Sequence changes in a minibinder designed against a halobacterial universal stress protein

The target was a nucleotide-binding universal stress protein of the UspA family from Halobacteria.

Target sequence: MVVVAAVDRSDRAGRVITEAVALGGAFGEPVHVLHSMKRSTFVDLGVRTAEDGDPVTLDDVRAYGRKVAKDAMEAAGIDADDADGEGDDLPPIERVGLVGDPEEEIVKYAEREDARYIIVLGRKQSPTAKAIFGSVAQSVLLNAPCSVVAPPRALPE

Starting binder sequence: DNDEEENLRIAKIKADSLEEAVKTAKKLQEIFRKVYGRPTWVAVLVEVPGEPNVWVYISKDGNIHVTPKPPKSLEDILKIDKKLDEQ

Folding the sequences together gives this model.
């Protein structure tokens, strides 16, 4: 079983990693840090780069997602290049780049990997909405096959 | 404020019983308290097969409230958790 940490490029991505590592350590399970590029973003990027004669590939997007995960790990004070066993108290950490709508890809990944926990940080939505979570976190909570920890959105004014 | 957000954790727990879910929620609370070195509130949506969903609130002092009524907002959660420790 694994702990899944779903990250974006927000300032709070490091917090997701810190929490996932704490859970992975407590349960003796590896952590998979994933980022999924929205399908619409991938399509738009593909169109623009094809016009320049150098279309982005799925492998490029997967590598980008692994970089987003690396940046989140560094924000948590974890050197992704030394995560192969240098952290005596760290669970094993794997970085994963996916393509597809995050709310769907996170749940599908958790099913495929038999995840124990999903840690998810949704992107900020309209500040006037009364939602407790962002749209991604809310969808993951509703649809996940396992337990979910979701840090709250910023407090409303 | 930022302190209240940093001290709150919201989760969904799938468990075989409410008792198991509460035990898990307390374990999560302890894990996050150790990680951040700060008091932690927990609000958990509990899913038990064959039973209605309930919300479990565990205050930083360990006081517990269980209700089927979902919270309306993040502010509502914080009010509930803080109120548990004002007794």
């Amino acid at each position: 079983m694994v702990v899944v940490a779903a990250v974006d490029r927000s300032d709070r991505a490091g917090r997701v990693i810190t929490e996932a590592v704490a859970l992975g350590g407590a349960f003796g399970e590896p952590v998979h840090v994933l980022h999924s590029m929205k399908r619409s973003t991938f399509v738009d990027l593909g169109v623009r780069t094809a016009e320049d004669g150098d279309p982005v590939t799925l492998d490029d997007v997967r590598a980008y997602g692994r970089k987003v995960a690396k940046d989140a790990m560094e924000a948590a004070g974890i050197d992704a290049d030394d995560a192969d066993g240098e952290g005596d108290d760290l669970p094993p950490i794997e970085r994963v780049g996916l393509v597809g709508d995050p709310e769907e890809e996170i749940v599908k990944y958790a099913e495929r990997e038999d995840a124990r926990y999903i840690i998810v940080l949704g992107r900020k939505q309209s500040p006037t909405a009364k939602a407790i979570f962002g749209s991604v976190a809310q969808s993951v909570l509703l649809n996940a096959p396992c337990s979910v920890v979701a840090p709250p959105r910023a407090l409303p004014e | 404020d930022n302190d209240e957000e940093e001290n709150l954790r919201i989760a969904k727990i799938k468990a075989d019983s409410l008792e198991e879910a509460v035990k898990t929620a307390k374990k999560l609370q302890e894990i996050f308290r150790k990680v951040y070195g700060r008091p932690t509130w927990v609000a958990v949506l509990v899913e038990v097969p064959g039973e209605p969903n309930v919300w479990v609130y565990i205050s930083k002092d360990g006081n517990i409230h269980v209700t089927p009524k979902p919270p309306k907002s993040l502010e509502d959660i914080l009010k509930i958790d803080k109120k548990l420790d004002e007794q």

All structures and outcomes described here are computational predictions, and none has been checked by experiment.

The first variant combined E to I at position 4, in the binder's first helix, with R to L at position 9, in its first strand. It ranked better than the start and became the parent sequence, on which further changes were made. R9 had formed a salt bridge with target E19 but lay near the like charge of target R15, whereas L9 rested against target P152. The binder shifted, bringing its F32 against target L23 and P151 and breaking the salt bridge from its E6 to target R15. Relief of charge repulsion may have helped, and position 4 made no lasting contact in either form, but neither change was tested alone.

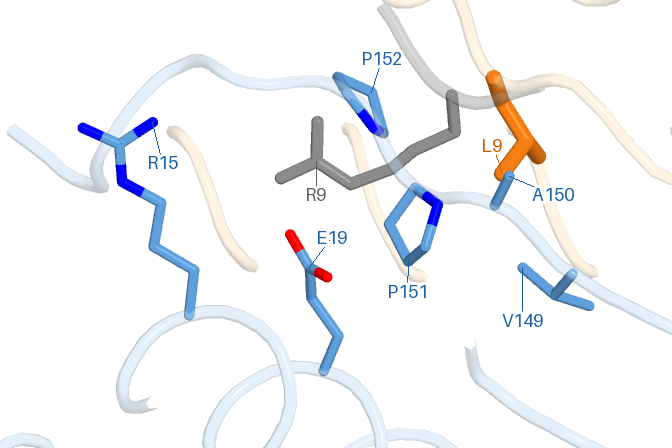
R to L at binder position 9, with the old side chain in gray, the new one in orange and target residues, including R15, E19 and P152, in blue. Only one of the repeated predictions is pictured each time, with dashes for its possible hydrogen bonds; the discussion ignores those that don't recur across predictions.

With V to L at position 35, in the second helix, the modelled interface improved, and the change was kept. V35 had only grazed target T18, A22 and P156, while L35 settled against T18, E19 and A22 on the target helix. Binder L28 also gained contact with target V149, although F32 lost target L23. The longer side chain probably filled space that valine could not reach.

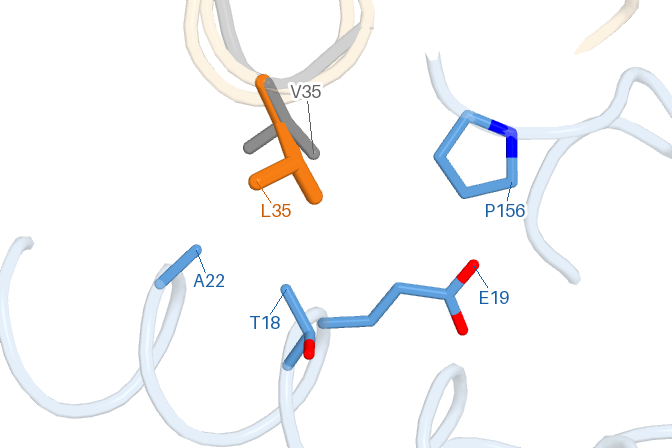
V to L at position 35, beside target T18, E19, A22 and P156.

Changing L to I at position 9 gave a far poorer predicted binder, so L9 was retained. Both residues contacted target P152, but the binder's backbone hydrogen bonds rearranged: E6 paired with target L155 instead of R153, and L8 took over R153. Binder F32 and I77 lost target P151 and I132, respectively. Branching next to the backbone may have disturbed the alignment of this segment.

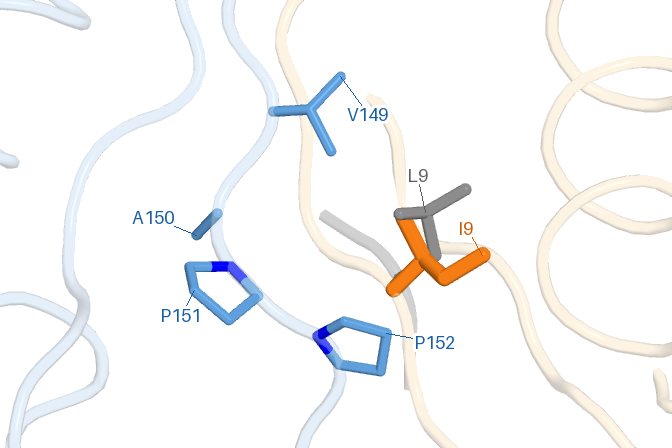
L to I at position 9, with target residues V149 through P152.

The next variant carried two changes in the second helix, I to V at position 31 and L to Q at position 35. It ranked worse than the parent sequence and was dropped. V31 still reached target A22 and A26 but no longer L23, and Q35 exchanged leucine's packing for a hydrogen bond to target E19. Reduced nonpolar coverage of the target helix is a plausible cause, despite new contacts from binder F32 and Y36, though the effects of the two changes could not be separated.

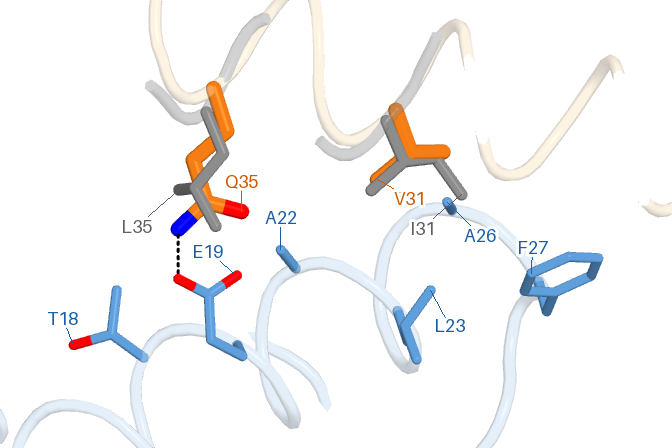
I to V at position 31 and L to Q at position 35, facing target E19, A22, L23 and A26.

After L to Q at position 28, also in the second helix, the design ranked far worse, and the parent sequence stood. L28 had lain against a hydrophobic patch formed by target F27, Y117 and V149. With glutamine, the binder could not be placed reliably on the target, so no new contacts could be assigned. Burying a polar amide in that patch would be expected to be costly.

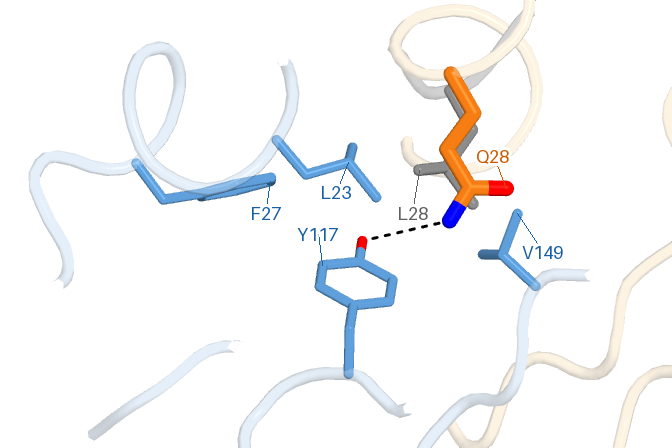
L to Q at position 28, with target L23, F27, Y117 and V149.

The change from R to A at position 38, in the loop after the second helix, made the modelled interface deteriorate sharply and was rejected. R38 had donated a hydrogen bond to the backbone of target L155, whereas alanine made no persistent contact. Binder E6 moved its backbone pairing from target R153 to L155, and L28 and F32 lost target V149 and P151, respectively. The arginine may hold the target's C-terminal tail in place.

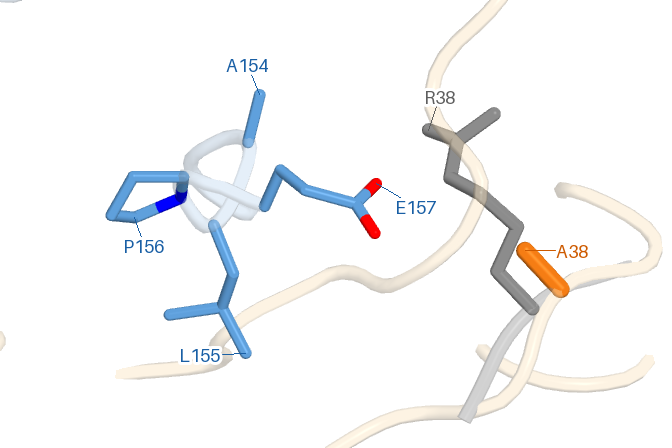
R to A at position 38, near target residues A154 through E157.

A variant with L to Y at position 8, in the first strand, was a much poorer predicted binder and was set aside. Leucine had brushed target A150, P151 and P152, and tyrosine brushed only P152. The larger losses lay elsewhere: binder E6 lost its backbone bond to target R153, L9 lost target P152 and L28 lost target V149. This suggested that the ring could not be accommodated without displacing its neighbours.

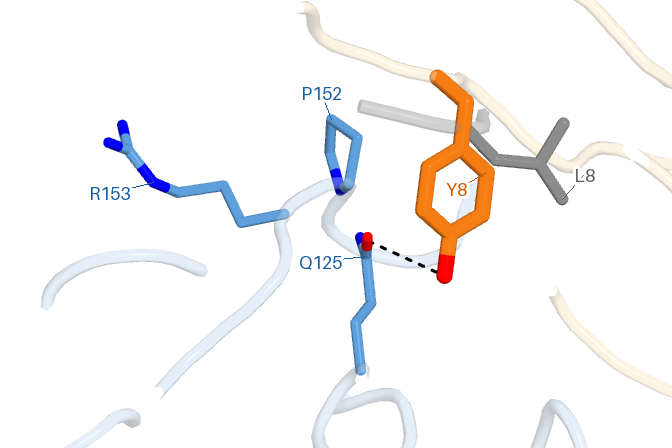
L to Y at position 8, with target Q125, P152 and R153.

Changing D to L at position 81, in the third helix, produced a better predicted binder, which became the parent sequence. Neither residue made a stable contact with the target, so the contacts did not explain the gain. Leucine favors helices more than aspartate does and may have stabilized the binder's own fold.

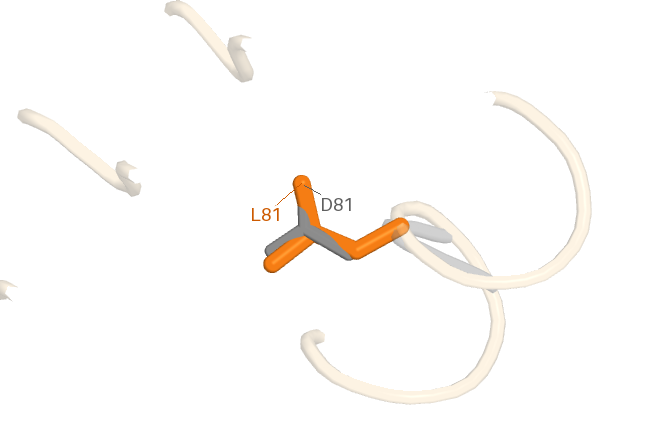
D to L at position 81, with no target residue near enough to be shown.

With L to P at position 8, the design ranked worse, and leucine stayed. Proline, like leucine, touched the target only lightly. However, binder E5 and E6 lost their salt bridges to target R153, and E6 also lost its backbone bond there. Proline restricts the backbone and lacks an amide hydrogen, which may have distorted the segment running alongside the target's tail.

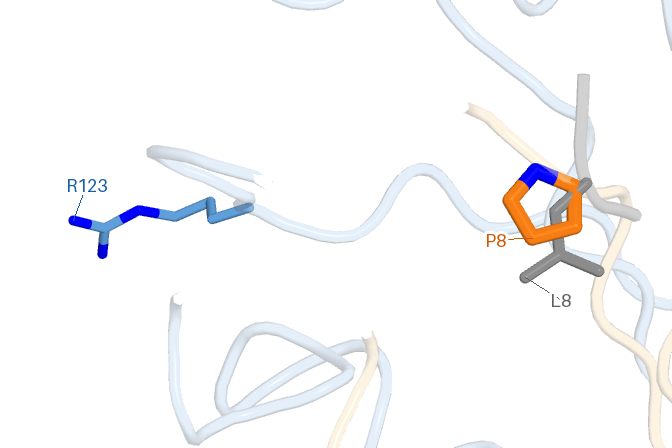
L to P at position 8, beside target R123.

Exchanging K to R at position 12, in the first strand, left the ranking about the same, and the change was not adopted. Both side chains hydrogen-bonded to the backbone of target L141 and A144, and the main-chain pairing with target V148 persisted. Arginine added a bond to the backbone of target C146 but lost packing against V148. Either long, positively charged donor appeared to suit the site.

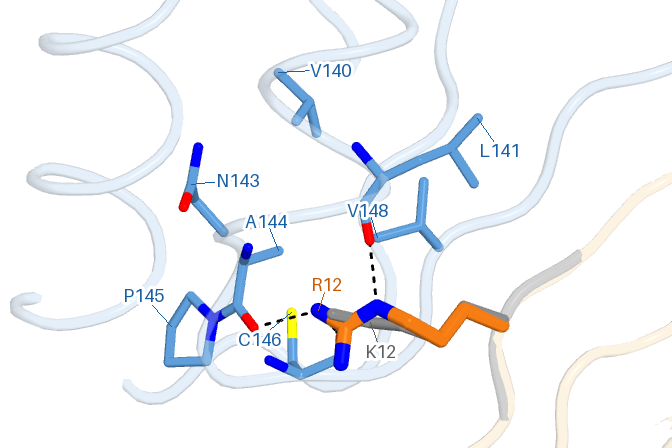
K to R at position 12, among target L141, A144, C146 and V148.

The charge reversal E to R at position 6, in the first helix, made little difference to the ranking, and E6 remained. R6 lost the salt bridge to target R153 and the backbone bond to target A154, but preserved the backbone bond to R153. The salt bridge therefore seemed dispensable.

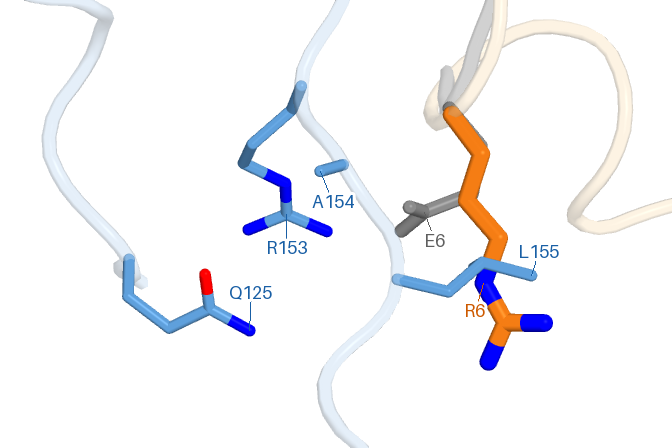
E to R at position 6, with target Q125, R153, A154 and L155.

A further variant paired L to A at position 9 with L to V at position 28. It ranked about level with the parent sequence and did not replace it. A9 still contacted target P152, while V28 gave up leucine's close fit against target F27, Y117 and V149 and only skimmed L23 and V149. Smaller nonpolar residues were thus tolerated together, although opposing effects of the two changes could not be excluded.

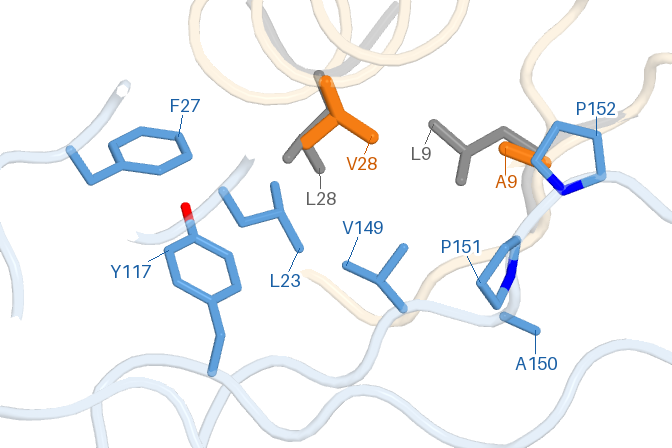
L to A at position 9 and L to V at position 28, with target F27, Y117, V149 and P152.

Following T to I at position 40, in the same loop as R38, the modelled interface improved, and the change was carried forward. Threonine had made no consistent target contact, and isoleucine only just reached target P152. Nearby, binder Y36 left target E19, gaining contact with target A154 and a backbone hydrogen bond to E157, while binder E6 packed against target R153. The benefit may have been indirect, arising from better seating of the target's tail.

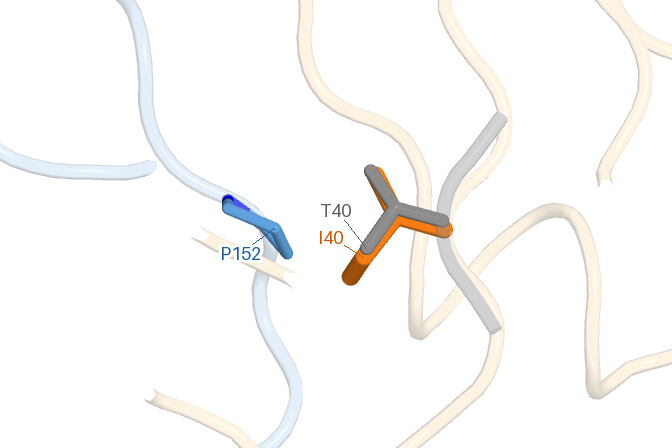
T to I at position 40, next to target P152.

The variant with E to Q at position 5, in the first helix, was a comparable predicted binder and was not taken further. Both residues hydrogen-bonded to target R123 through their backbone, an interaction that does not require a charged side chain on the binder.

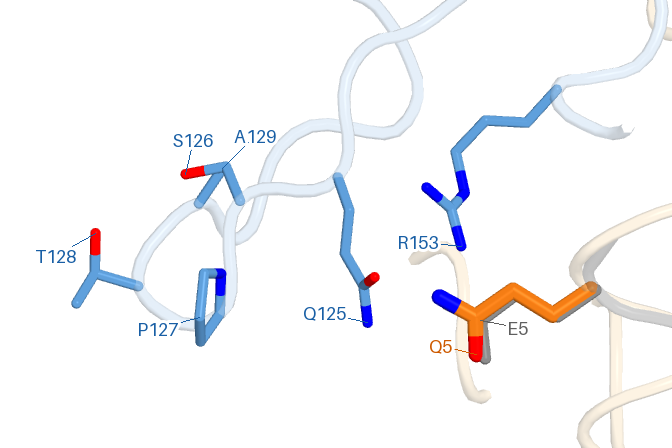
E to Q at position 5, with target residues Q125 through A129 and R153.

Changing L to W at position 8 caused the modelled interface to deteriorate severely, leaving the parent sequence in place. Tryptophan kept leucine's backbone hydrogen bond to target R123 and added packing against that residue. However, binder E5 lost its own bond to R123, and E6 and L28 lost packing against target R153 and Y117, respectively, although other contacts formed. As with tyrosine, a bulky ring appeared to unsettle the surrounding interface.

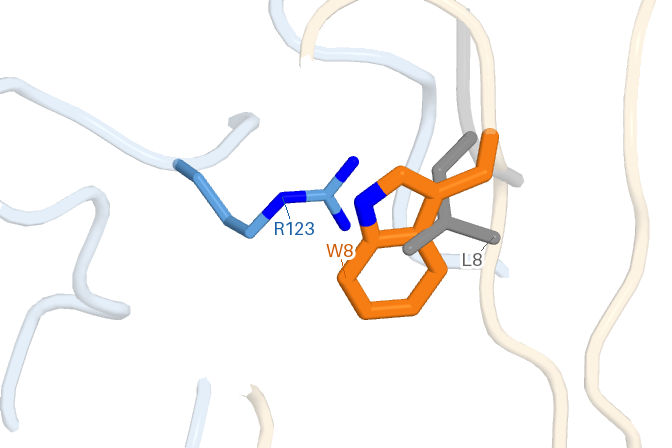
L to W at position 8, beside target R123.

A change from T to F at position 24, in the second helix, yielded a poorer predicted binder and was discarded. Threonine had made only glancing contact with target Y117, whereas phenylalanine lay against both F27 and Y117 of the target. Binder L28 lost those same partners, suggesting that the ring competed with an existing contact instead of extending the interface.

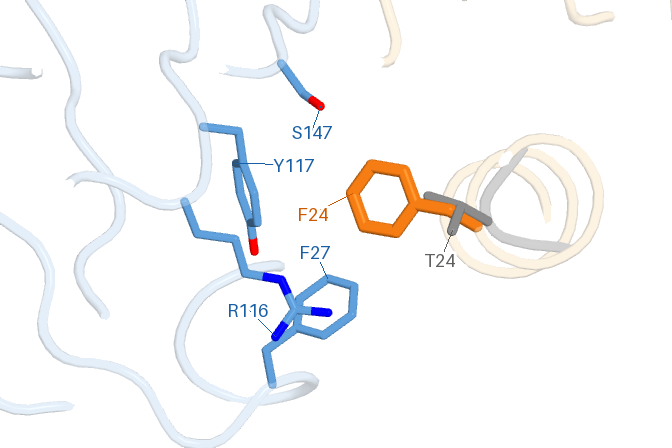
T to F at position 24, with target F27, R116, Y117 and S147.

With L to E at position 8, the variant ranked worse and was not kept. Glutamate retained the backbone bond to target R123 and formed salt bridges with target R123 and R153. At the same time, binder E5 lost its bond to R123, E6 lost its salt bridge to R153, and Y36 lost its backbone bond to target E157. The new charge pairs apparently came at the expense of established interactions.

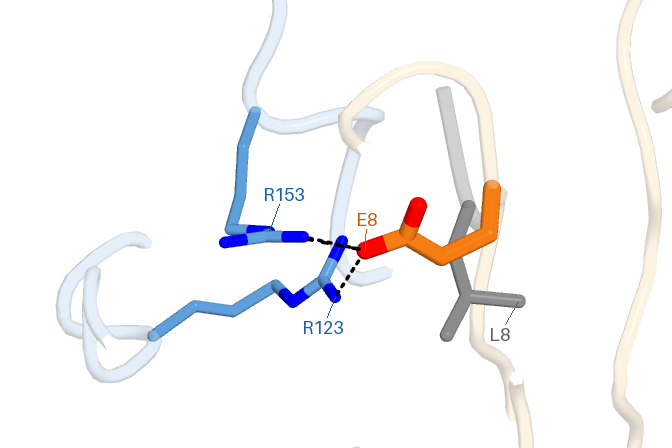
L to E at position 8, with target R123 and R153.

Changing L to F at position 28 left the ranking essentially unchanged, and the parent sequence was retained. Phenylalanine kept the contacts with target F27, Y117 and V149 and added L23. Elsewhere, binder L9 gained target V149, while L8 lost its backbone bond to target R123. Taken with the glutamine and valine variants, this suggested that nonpolar character mattered more than size here.

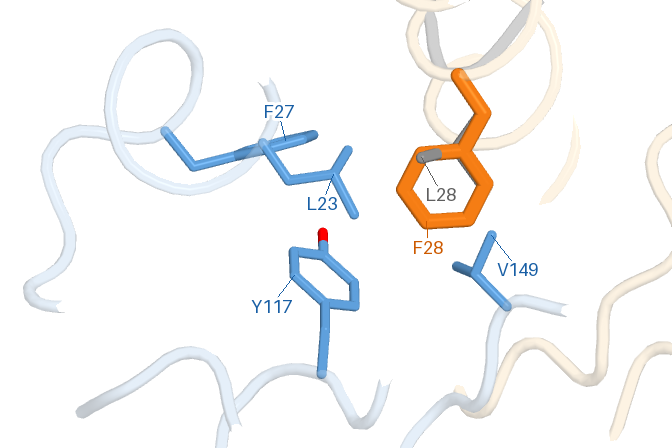
L to F at position 28, among target L23, F27, Y117 and V149.

The best design overall carried E to I at position 4, R to L at position 9, V to L at position 35, T to I at position 40 and D to L at position 81. It ranked far better than the start, and its interface was predicted with confidence.

Final binder sequence: DNDIEENLLIAKIKADSLEEAVKTAKKLQEIFRKLYGRPIWVAVLVEVPGEPNVWVYISKDGNIHVTPKPPKSLEDILKILKKLDEQ

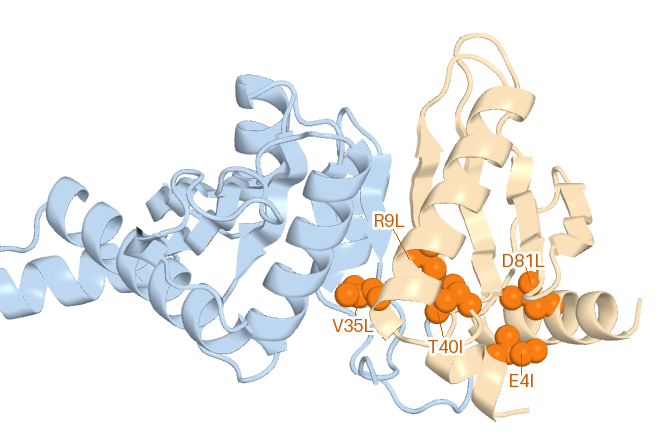
The final complex, with the target in pale blue, the binder in pale orange and side chains that differ from the start as orange spheres.

Against this target, the predictions favor a binder strand that pairs through the backbone of I10 and K12 with target A150 and V148, with lysine or arginine at position 12 to reach the backbone of target L141 and A144. Beside it, they favor a nonpolar helix face, made of binder L28, I31, F32 and L35, covering the target helix from E19 to F27 together with Y117 and V149. Position 28 accepted several nonpolar sizes, and leucine did best at position 35. The target's tail was held by binder E6, L9, Y36 and R38, with the arginine side chain appearing important and the charge at position 6 much less so. Isoleucine at position 40 and leucine at position 81 were preferred despite little or no direct contact.

The predictions disfavor glutamine at binder position 28, valine at 31 combined with glutamine at 35, isoleucine at 9, alanine at 38 and phenylalanine at 24. Position 8 is best left as leucine, since every replacement tried ranked worse and the aromatic ones far worse. At positions 8 and 24, added contacts brought no predicted benefit when neighbouring residues lost theirs.